Recognition of a VapC toxin surface by a nanobody

A surface that mixes nonpolar and charged groups poses a double problem: a binder must cover the nonpolar patches while leaving the polar groups either paired or exposed to water. This site, on a bacterial VapC family toxin from a type II toxin-antitoxin system, was such a surface, with leucines and aromatic rings lying among acidic and basic side chains. Every structure and effect described here came from prediction, and none was confirmed by experiment.

Target sequence: MARYLLDTHTLLWHLEESAELPIMVRELLLQPTNQVFISVASWWEMAIKLSIGKLNTRAPLAQLMQLADQGYFKSLAIEPSHLLQLAQLPFPANGHRDPFDRLLIAQAQAENLTLLSRDAKFDAYSVQRLS

Starting nanobody: EVQLVESGGGLVQAGGSLRLSCAASGFTISGNYMYWYRQAPGKEREWVAAISPEGSTAYADSVKGRFTISRDNSKNTVYLQMNSLKPEDTAVYYCNVALKTRSGTTVLYWGQGTQVTVSS

Co-folded model of the target and the binder:
Amino acid sequence: MARYLLDTHTLLWHLEESAELPIMVRELLLQPTNQVFISVASWWEMAIKLSIGKLNTRAPLAQLMQLADQGYFKSLAIEPSHLLQLAQLPFPANGHRDPFDRLLIAQAQAENLTLLSRDAKFDAYSVQRLS
Amino acid sequence: EVQLVESGGGLVQAGGSLRLSCAASGFTISGNYMYWYRQAPGKEREWVAAISPEGSTAYADSVKGRFTISRDNSKNTVYLQMNSLKPEDTAVYYCNVALKTRSGTTVLYWGQGTQVTVSS
């Protein structure tokens, strides 16, 4: 049983049925035998970006959240263990500085999740990534 | 009360076809992911096919190219078209949905299943 965590772009591409979502990932997300997690951190990032005009979505955030509540997707809250992991997370030269991405990495490490992401910068960290 | 009722199973020769139906009541399938599973004698229940609210589909490797999941939202019904049936497809087929309560708890609903028997 594989355990996955979506990054924010992959989540949005899935919910909007974007052609940017790779076919293999789209099929993976539909299979209920996979444990797929959506972090509260991704919703937080989207909420901030919408509020400051740095993100455009096809549907309002509430509708995106309703879509994400369907099927076998699991919500991943932010836990103290994730924050402890984040506090120890290094700043590699080719890595992320974005606090939302760094929290996702910390969550993936603490929960032993594979990130579903096209962003190769995640490879600078001790985390598995699938694209 | 949420209910899923499968129908359309039966005995069929290898190479034949069957179309299963899953009639849903107590909720609307519109906007929901819907699933087919099967359970062969002495085996664990296994996932067969999924369909998204927007119509995207996925299949287990063992049935790809032979089975097609579809939905008719106006009839609140999900279908499984099974072609080129093999003896190893013999199983009870179940329709499934996962719904979230207002508290955020996911509840799985299953039909009672329909028997498919493929003779060689």
């Amino acid at each position: 049983m594989a355990r996955y965590l979506l990054d924010t772009h992959t989540l949005l591409w899935h919910l909007e049925e974007s052609a940017e979502l790779p076919i293999m990932v789209r099929e993976l997300l539909l299979q209920p035998t996979n444990q797929v997690f959506i972090s509260v951190a991704s919703w937080w990032e989207m909420a901030i970006k919408l509020s400051i005009g740095k993100l455009n979505t096809r549907a309002p955030l509430a509708q995106l959240m309703q879509l994400a509540d369907q099927g076998y997707f699991k919500s991943l809250a932010i836990e103290p263990s994730h924050l402890l992991q984040l506090a120890q997370l290094p700043f590699p030269a080719n890595g992320h500085r974005d606090p939302f991405d760094r929290l996702l990495i910390a969550q993936a490490q603490a929960e032993n999740l594979t990130l579903l992401s096209r962003d190769a910068k995640f490879d600078a960290y001790s985390v598995q990534r699938l694209s | 009360e949420v209910q899923l009722v499968e129908s359309g199973g039966g005995l069929v020769q290898a190479g034949g076809s069957l179309r299963l139906s899953c009639a849903a009541s107590g909720f609307t399938i519109s906007g929901n992911y819907m699933y087919w599973y099967r359970q062969a004698p002495g085996k664990e229940r296994e996932w067969v096919a999924a369909i998204s609210p927007e119509g995207s589909t996925a299949y287990a490797d063992s049935v790809k190219g032979r089975f097609t999941i579809s939905r008719d939202n106006s009839k609140n019904t999900v279908y499984l078209q099974m072609n080129s049936l093999k003896p190893e497809d013999t199983a009870v087929y179940y329709c499934n949905v996962a719904l979230k309560t207002r508290s955020g708890t996911t509840v799985l609903y299953w039909g009672q299943g329909t028997q498919v028997t493929v003779s060689s």

Residues were numbered sequentially along each chain, without an antibody numbering scheme. In the starting model, the nanobody's Tyr33 lay against target Leu30, Gln70, Gly71 and Phe73 and hydrogen-bonded to His14. Each trial was made from, and compared with, the current lead, initially this design.

Trial 1, G55R/A98P, was predicted to be beneficial and became the current lead. Arg55 in CDR2 found no stable partner, while Pro98 in CDR3 rested on target Gly71 and Tyr72 as alanine had. Proline may have stiffened the loop, but the contacts did not explain the gain or assign it to either mutation.

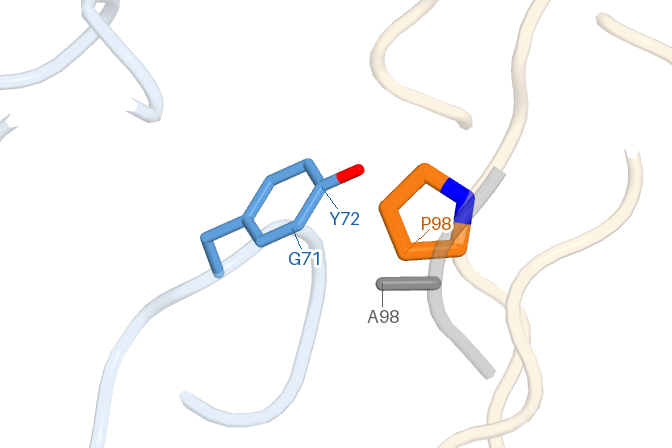
A98P beside target Gly71 and Tyr72, with the old side chain gray, the new one orange and target residues blue. Each close-up shows one of several predicted models, with close polar atoms joined by dashes; the description keeps to bonds found in a majority of the models.

Trial 2, G31L/Y33M in CDR1, was computed to be unfavorable. Met33 still touched target Leu30 and Gly71 but gave up Gln70, Phe73 and the hydrogen bond to His14. Position 31 also lost its backbone hydrogen bond to target Gln70, so either mutation could have been responsible.

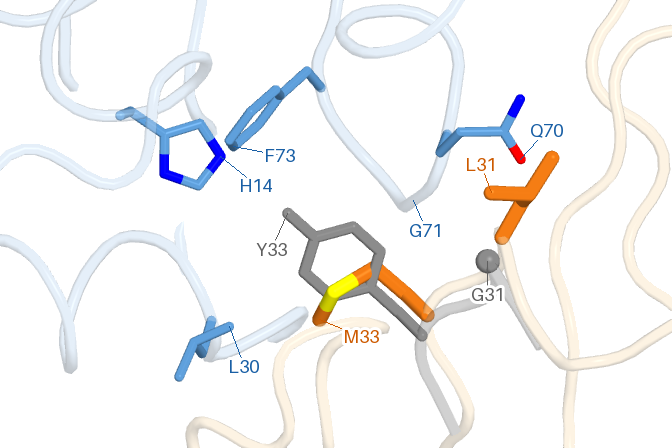
G31L/Y33M with target His14, Leu30, Gln70, Gly71 and Phe73.

With Y33R/S52D in trial 3, predicted affinity decreased sharply. No reliable binding geometry emerged, so new contacts could not be read. Placing charges in CDR1 and CDR2 near the target's nonpolar Leu30 may have been costly.

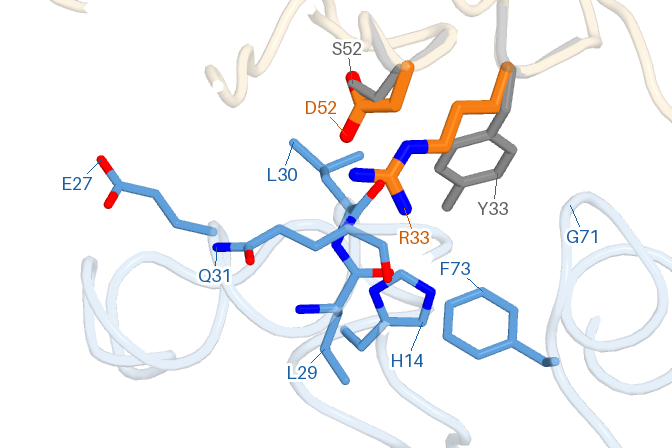
Y33R/S52D laid onto the earlier pose, near target His14, Leu30 and Phe73.

Trial 4, P53G in CDR2, was predicted to bind better and was carried forward. Proline had only grazed target Gln70, and glycine only grazed Glu17. Elsewhere, the nanobody's Asn32 and the backbone of Tyr33 gained hydrogen bonds to Gln70, while CDR3 lost packing against target Gly71 and Asp69. Removing the rigid ring may have let neighboring CDR1 settle against the target.

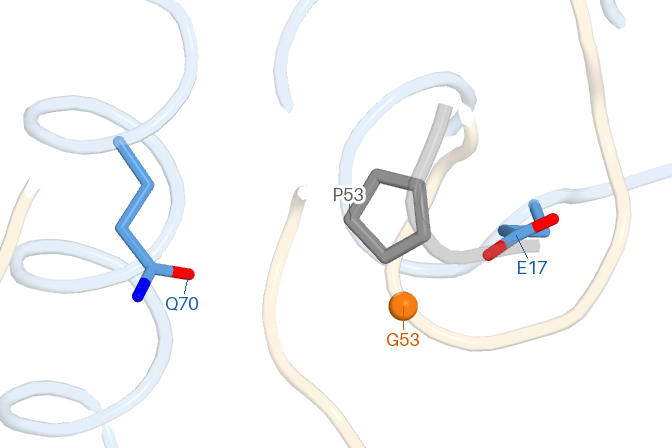
P53G with target Glu17 and Gln70.

In trial 5, S56K in CDR2 was predicted to be strongly deleterious. Serine had hydrogen-bonded to target Glu17, whereas lysine lost that bond and brought a positive charge close to target Arg26. Repulsion probably contributed, as did the loss of the new CDR1 bonds to Gln70.

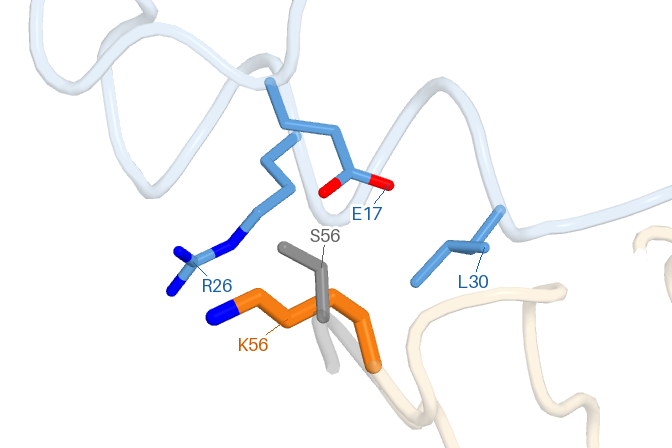
S56K with target Glu17, Arg26 and Leu30.

Trial 6, N32H/L108F, was predicted to bind much worse. His32 in CDR1 touched target Gln70 without asparagine's hydrogen bond, and the nanobody's Tyr33 and Tyr35 lost their bonds to that residue too. Phe108 in CDR3 met target Tyr72 as leucine had. The disrupted polar network was a plausible cause, though the mutations were not separated.

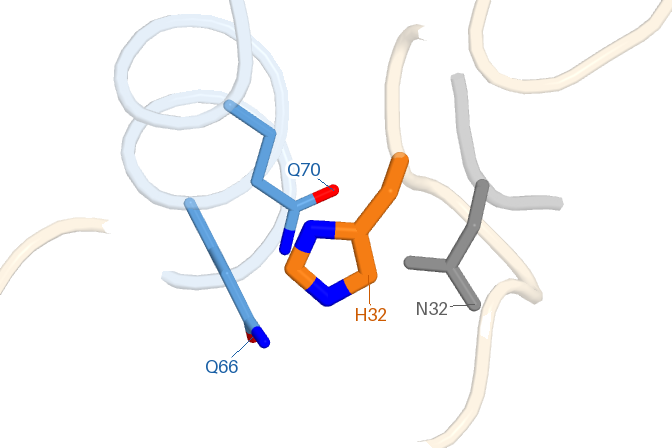
N32H with target Gln66 and Gln70.

The R55N/P98Q pair of trial 7 was computed to be highly unfavorable. In the current lead, Pro98 lay against target Gln70 and Tyr72 and made a backbone hydrogen bond to Gln70. Glutamine exchanged these for a bond to the backbone of target Asp69. Asn55 had no lasting contact, and its neighbor Glu54 lost a salt bridge to target Arg58, so both loops may have suffered.

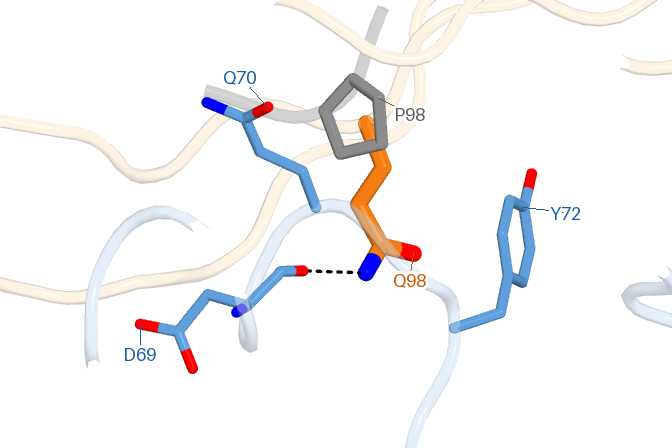
P98Q with target Asp69, Gln70 and Tyr72.

Trial 8, R55G/P98L, was predicted to be severely damaging. Leu98 retained target Tyr72 but not Gln70, Gly55 lost arginine's faint contact with target Glu17, and Ser56 no longer bonded to that glutamate. A nonpolar side chain at 98 was apparently not enough, at least without Arg55.

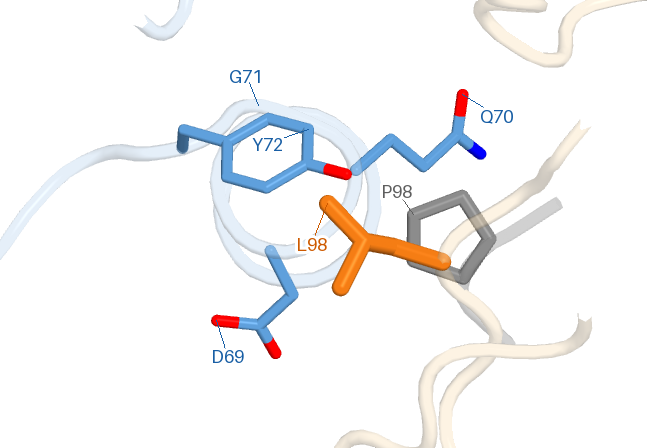
P98L with target Asp69, Gln70, Gly71 and Tyr72.

In trial 9, S56I/L99R greatly decreased predicted affinity. Ile56 touched target Glu17, Arg26 and Leu30 but had no hydroxyl to offer the carboxylate. Arg99 in CDR3 found no partner where leucine had brushed target Gln70, and CDR1 lost bonds to Gln70. The added contacts seemed a poor exchange for those hydrogen bonds.

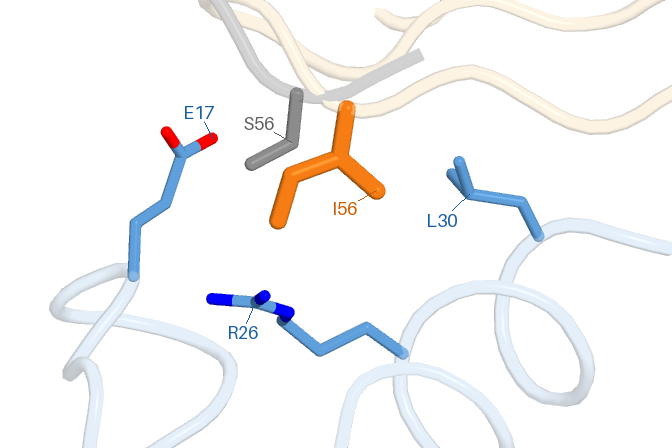
S56I with target Glu17, Arg26 and Leu30.

Trial 10, N32R, was predicted to bind worse. Arginine still hydrogen-bonded to target Gln70 but no longer packed against it, and the bonds from the nanobody's Tyr33 and Tyr35 to Gln70 disappeared. The longer side chain probably fitted this network less well.

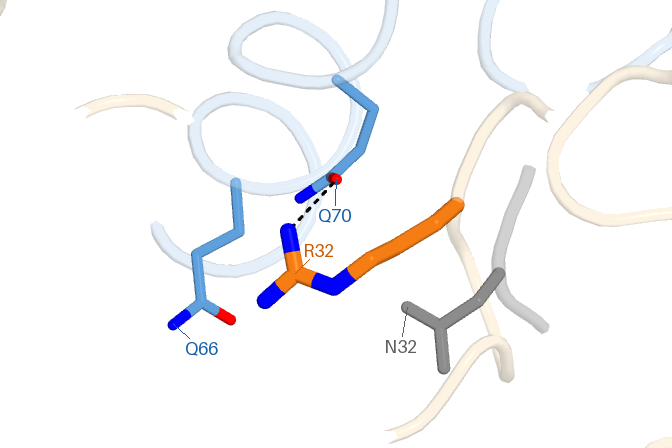
N32R with target Gln66 and Gln70.

Y33L/A50L, in trial 11, was predicted to be strongly deleterious. The complex could not be placed with confidence. The mutations removed Tyr33's ring and hydroxyl and enlarged a CDR2 side chain beside target Leu30, so lost contacts and crowding were both possible causes.

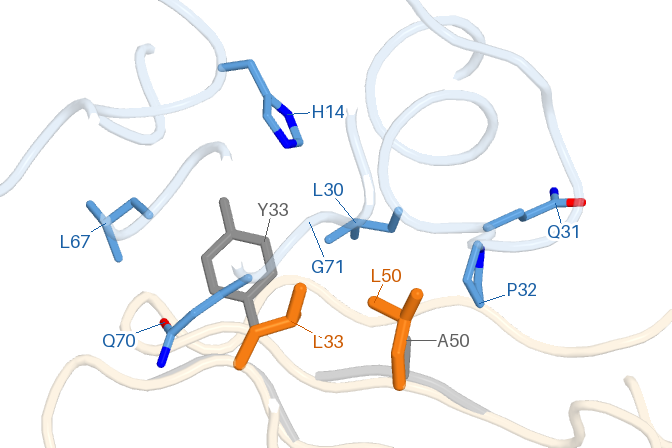
Y33L/A50L laid onto the earlier pose, near target His14, Leu30 and Gln70.

Trial 12, N32R/S52Y, was predicted to be advantageous and became the current lead. Ser52 had hydrogen-bonded to target Glu17. Tyrosine instead spread across His14, Leu15 and Glu17 and bonded to the backbone of Leu15, while the nanobody's Tyr33 gained packing against His14 and Phe73. Arg32 touched target Gln70 without a hydrogen bond. Because N32R alone had been unfavorable on the same lead, the gain pointed to Tyr52, whose ring could cover surface beyond serine's reach while retaining a hydroxyl.

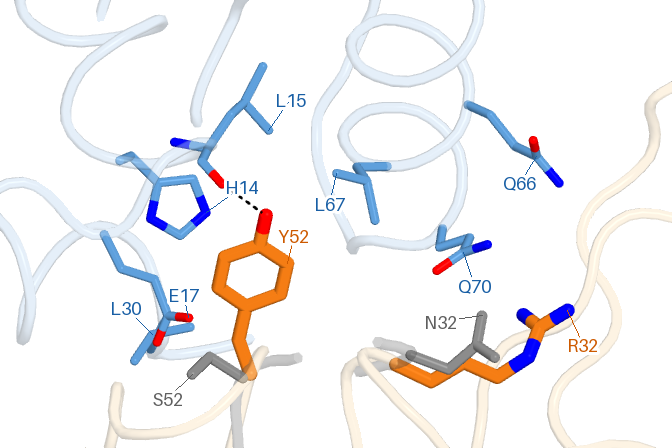
N32R/S52Y with target His14, Leu15, Glu17 and Gln70.

In trial 13, Y52S/P98A was computed to be highly unfavorable. Ser52 recovered its bond to target Glu17 but left His14 and Leu15, and the nanobody's Glu54 came close to the like-charged Glu17. Ala98 kept proline's contact with target Tyr72, which suggested, without establishing, that the harm lay in CDR2.

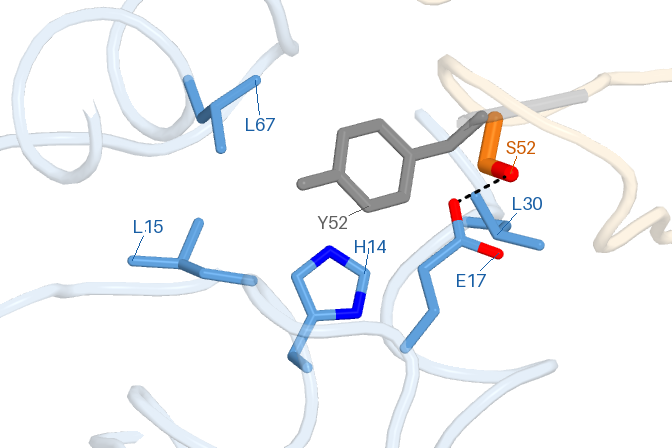
Y52S with target His14, Leu15 and Glu17.

With Y33S in trial 14, predicted affinity decreased. Serine scarcely reached target Gly71 and lost tyrosine's contacts with His14, Leu30, Gln70 and Phe73. This single mutation isolated the value of Tyr33. The nanobody's Tyr52 gained contact with Leu30, perhaps cushioning the loss.

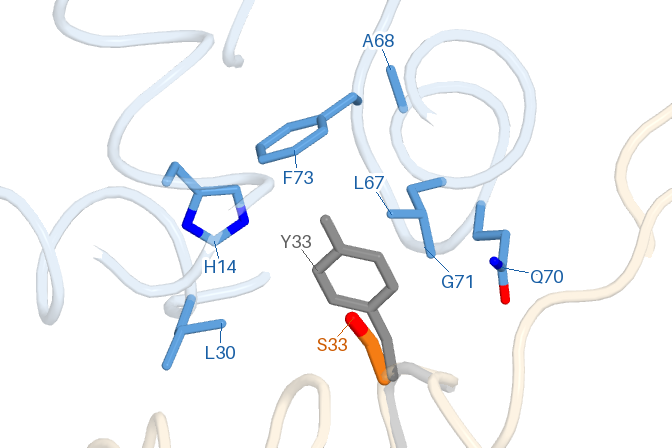
Y33S with target His14, Leu30, Gln70, Gly71 and Phe73.

Trial 15, Y35W/Y52I, was predicted to bind much worse. Trp35 in CDR1 kept tyrosine's contacts with target Pro32 and Tyr72, although the nanobody's Asn96 lost its hydrogen bond to Tyr72. Ile52 touched target Leu30 in place of His14, Leu15 and Glu17. Its short, branched side chain probably could not replace tyrosine, though tryptophan's bulk may also have mattered.

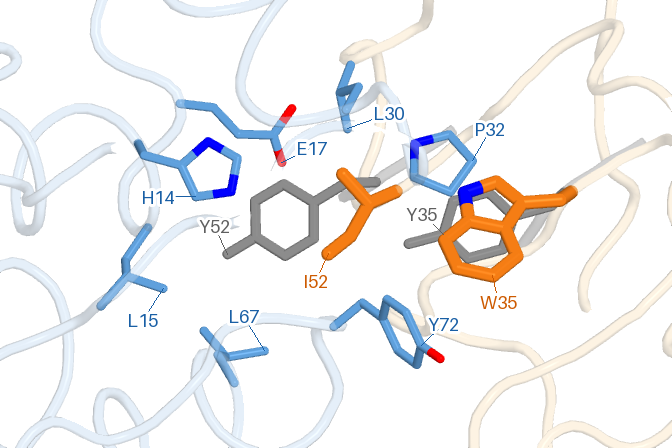
Y35W/Y52I with target His14, Leu15, Leu30, Pro32 and Tyr72.

The Y52S/E54R pair of trial 16 was predicted to be severely damaging. Arg54 in CDR2 formed a salt bridge with target Glu17, replacing a backbone hydrogen bond. However, Ser52 again left His14 and Leu15, and the nanobody's Arg55 lost its backbone bond to Glu17. Matching charges apparently did not make up for these losses.

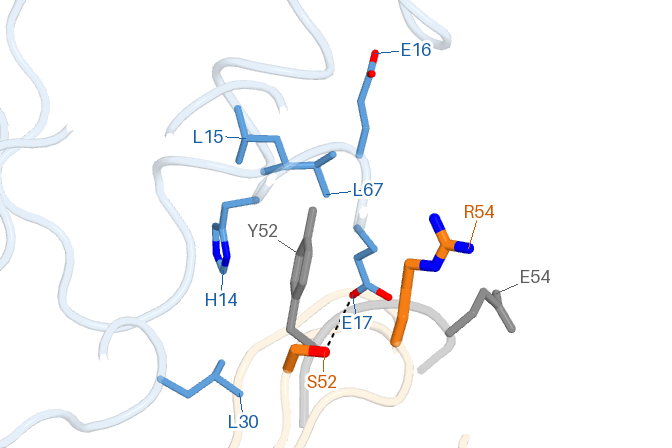
Y52S/E54R with target His14, Leu15, Glu16 and Glu17.

Trial 17, Y35F/A58D, was computed to be strongly unfavorable. Asp58 in CDR2 traded alanine's contact with target Glu27 for a salt bridge to Arg26, and Phe35 kept target Pro32 but exchanged Tyr72 for Leu30. The nanobody shifted, and framework Trp47 lost target Gln31 and Pro32. The displacement, which either mutation could have caused, probably outweighed the new ion pair.

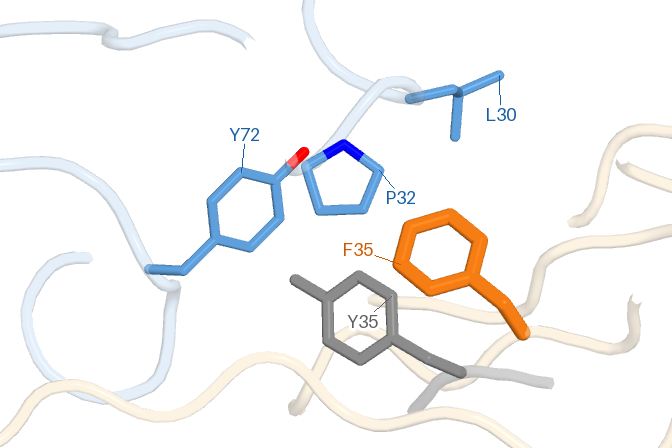
Y35F with target Leu30, Pro32 and Tyr72.

The best design overall came from trial 12 and carried N32R/S52Y/P53G/G55R/A98P. It was predicted to bind much better than the starting nanobody, with a confidently modelled interface.

Final nanobody: EVQLVESGGGLVQAGGSLRLSCAASGFTISGRYMYWYRQAPGKEREWVAAIYGERSTAYADSVKGRFTISRDNSKNTVYLQMNSLKPEDTAVYYCNVPLKTRSGTTVLYWGQGTQVTVSS

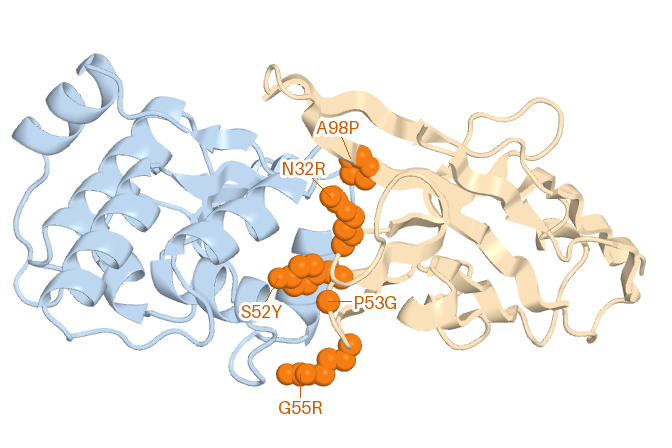
The final complex, with the target pale blue, the nanobody pale orange and side chains that differ from the start as orange spheres.

The predictions favored an interface built on tyrosines at nanobody positions 33 and 52, each combining broad packing with a hydrogen bond, to target His14 and the Leu15 backbone respectively. They also favored glycine at 53 and a small hydrogen-bonding serine at 56, in a loop whose backbone engaged target Glu17. Tyr35, Trp47, Asn96, Pro98 and Leu108 held the target's Pro32 and Tyr72 region, while Lys64 and Lys100 paired with target Glu27 and Asp69. Arg55 and Pro98 were supported only as a pair, and Arg32 was carried along with no evidence of a benefit of its own.

The predictions argued against replacing Tyr33 or Tyr52, against lysine at 56 beside target Arg26, and, less certainly, against enlarging Ala50 or Ala58 next to target Leu30. They did not favor new salt bridges that came with a loss of aromatic packing.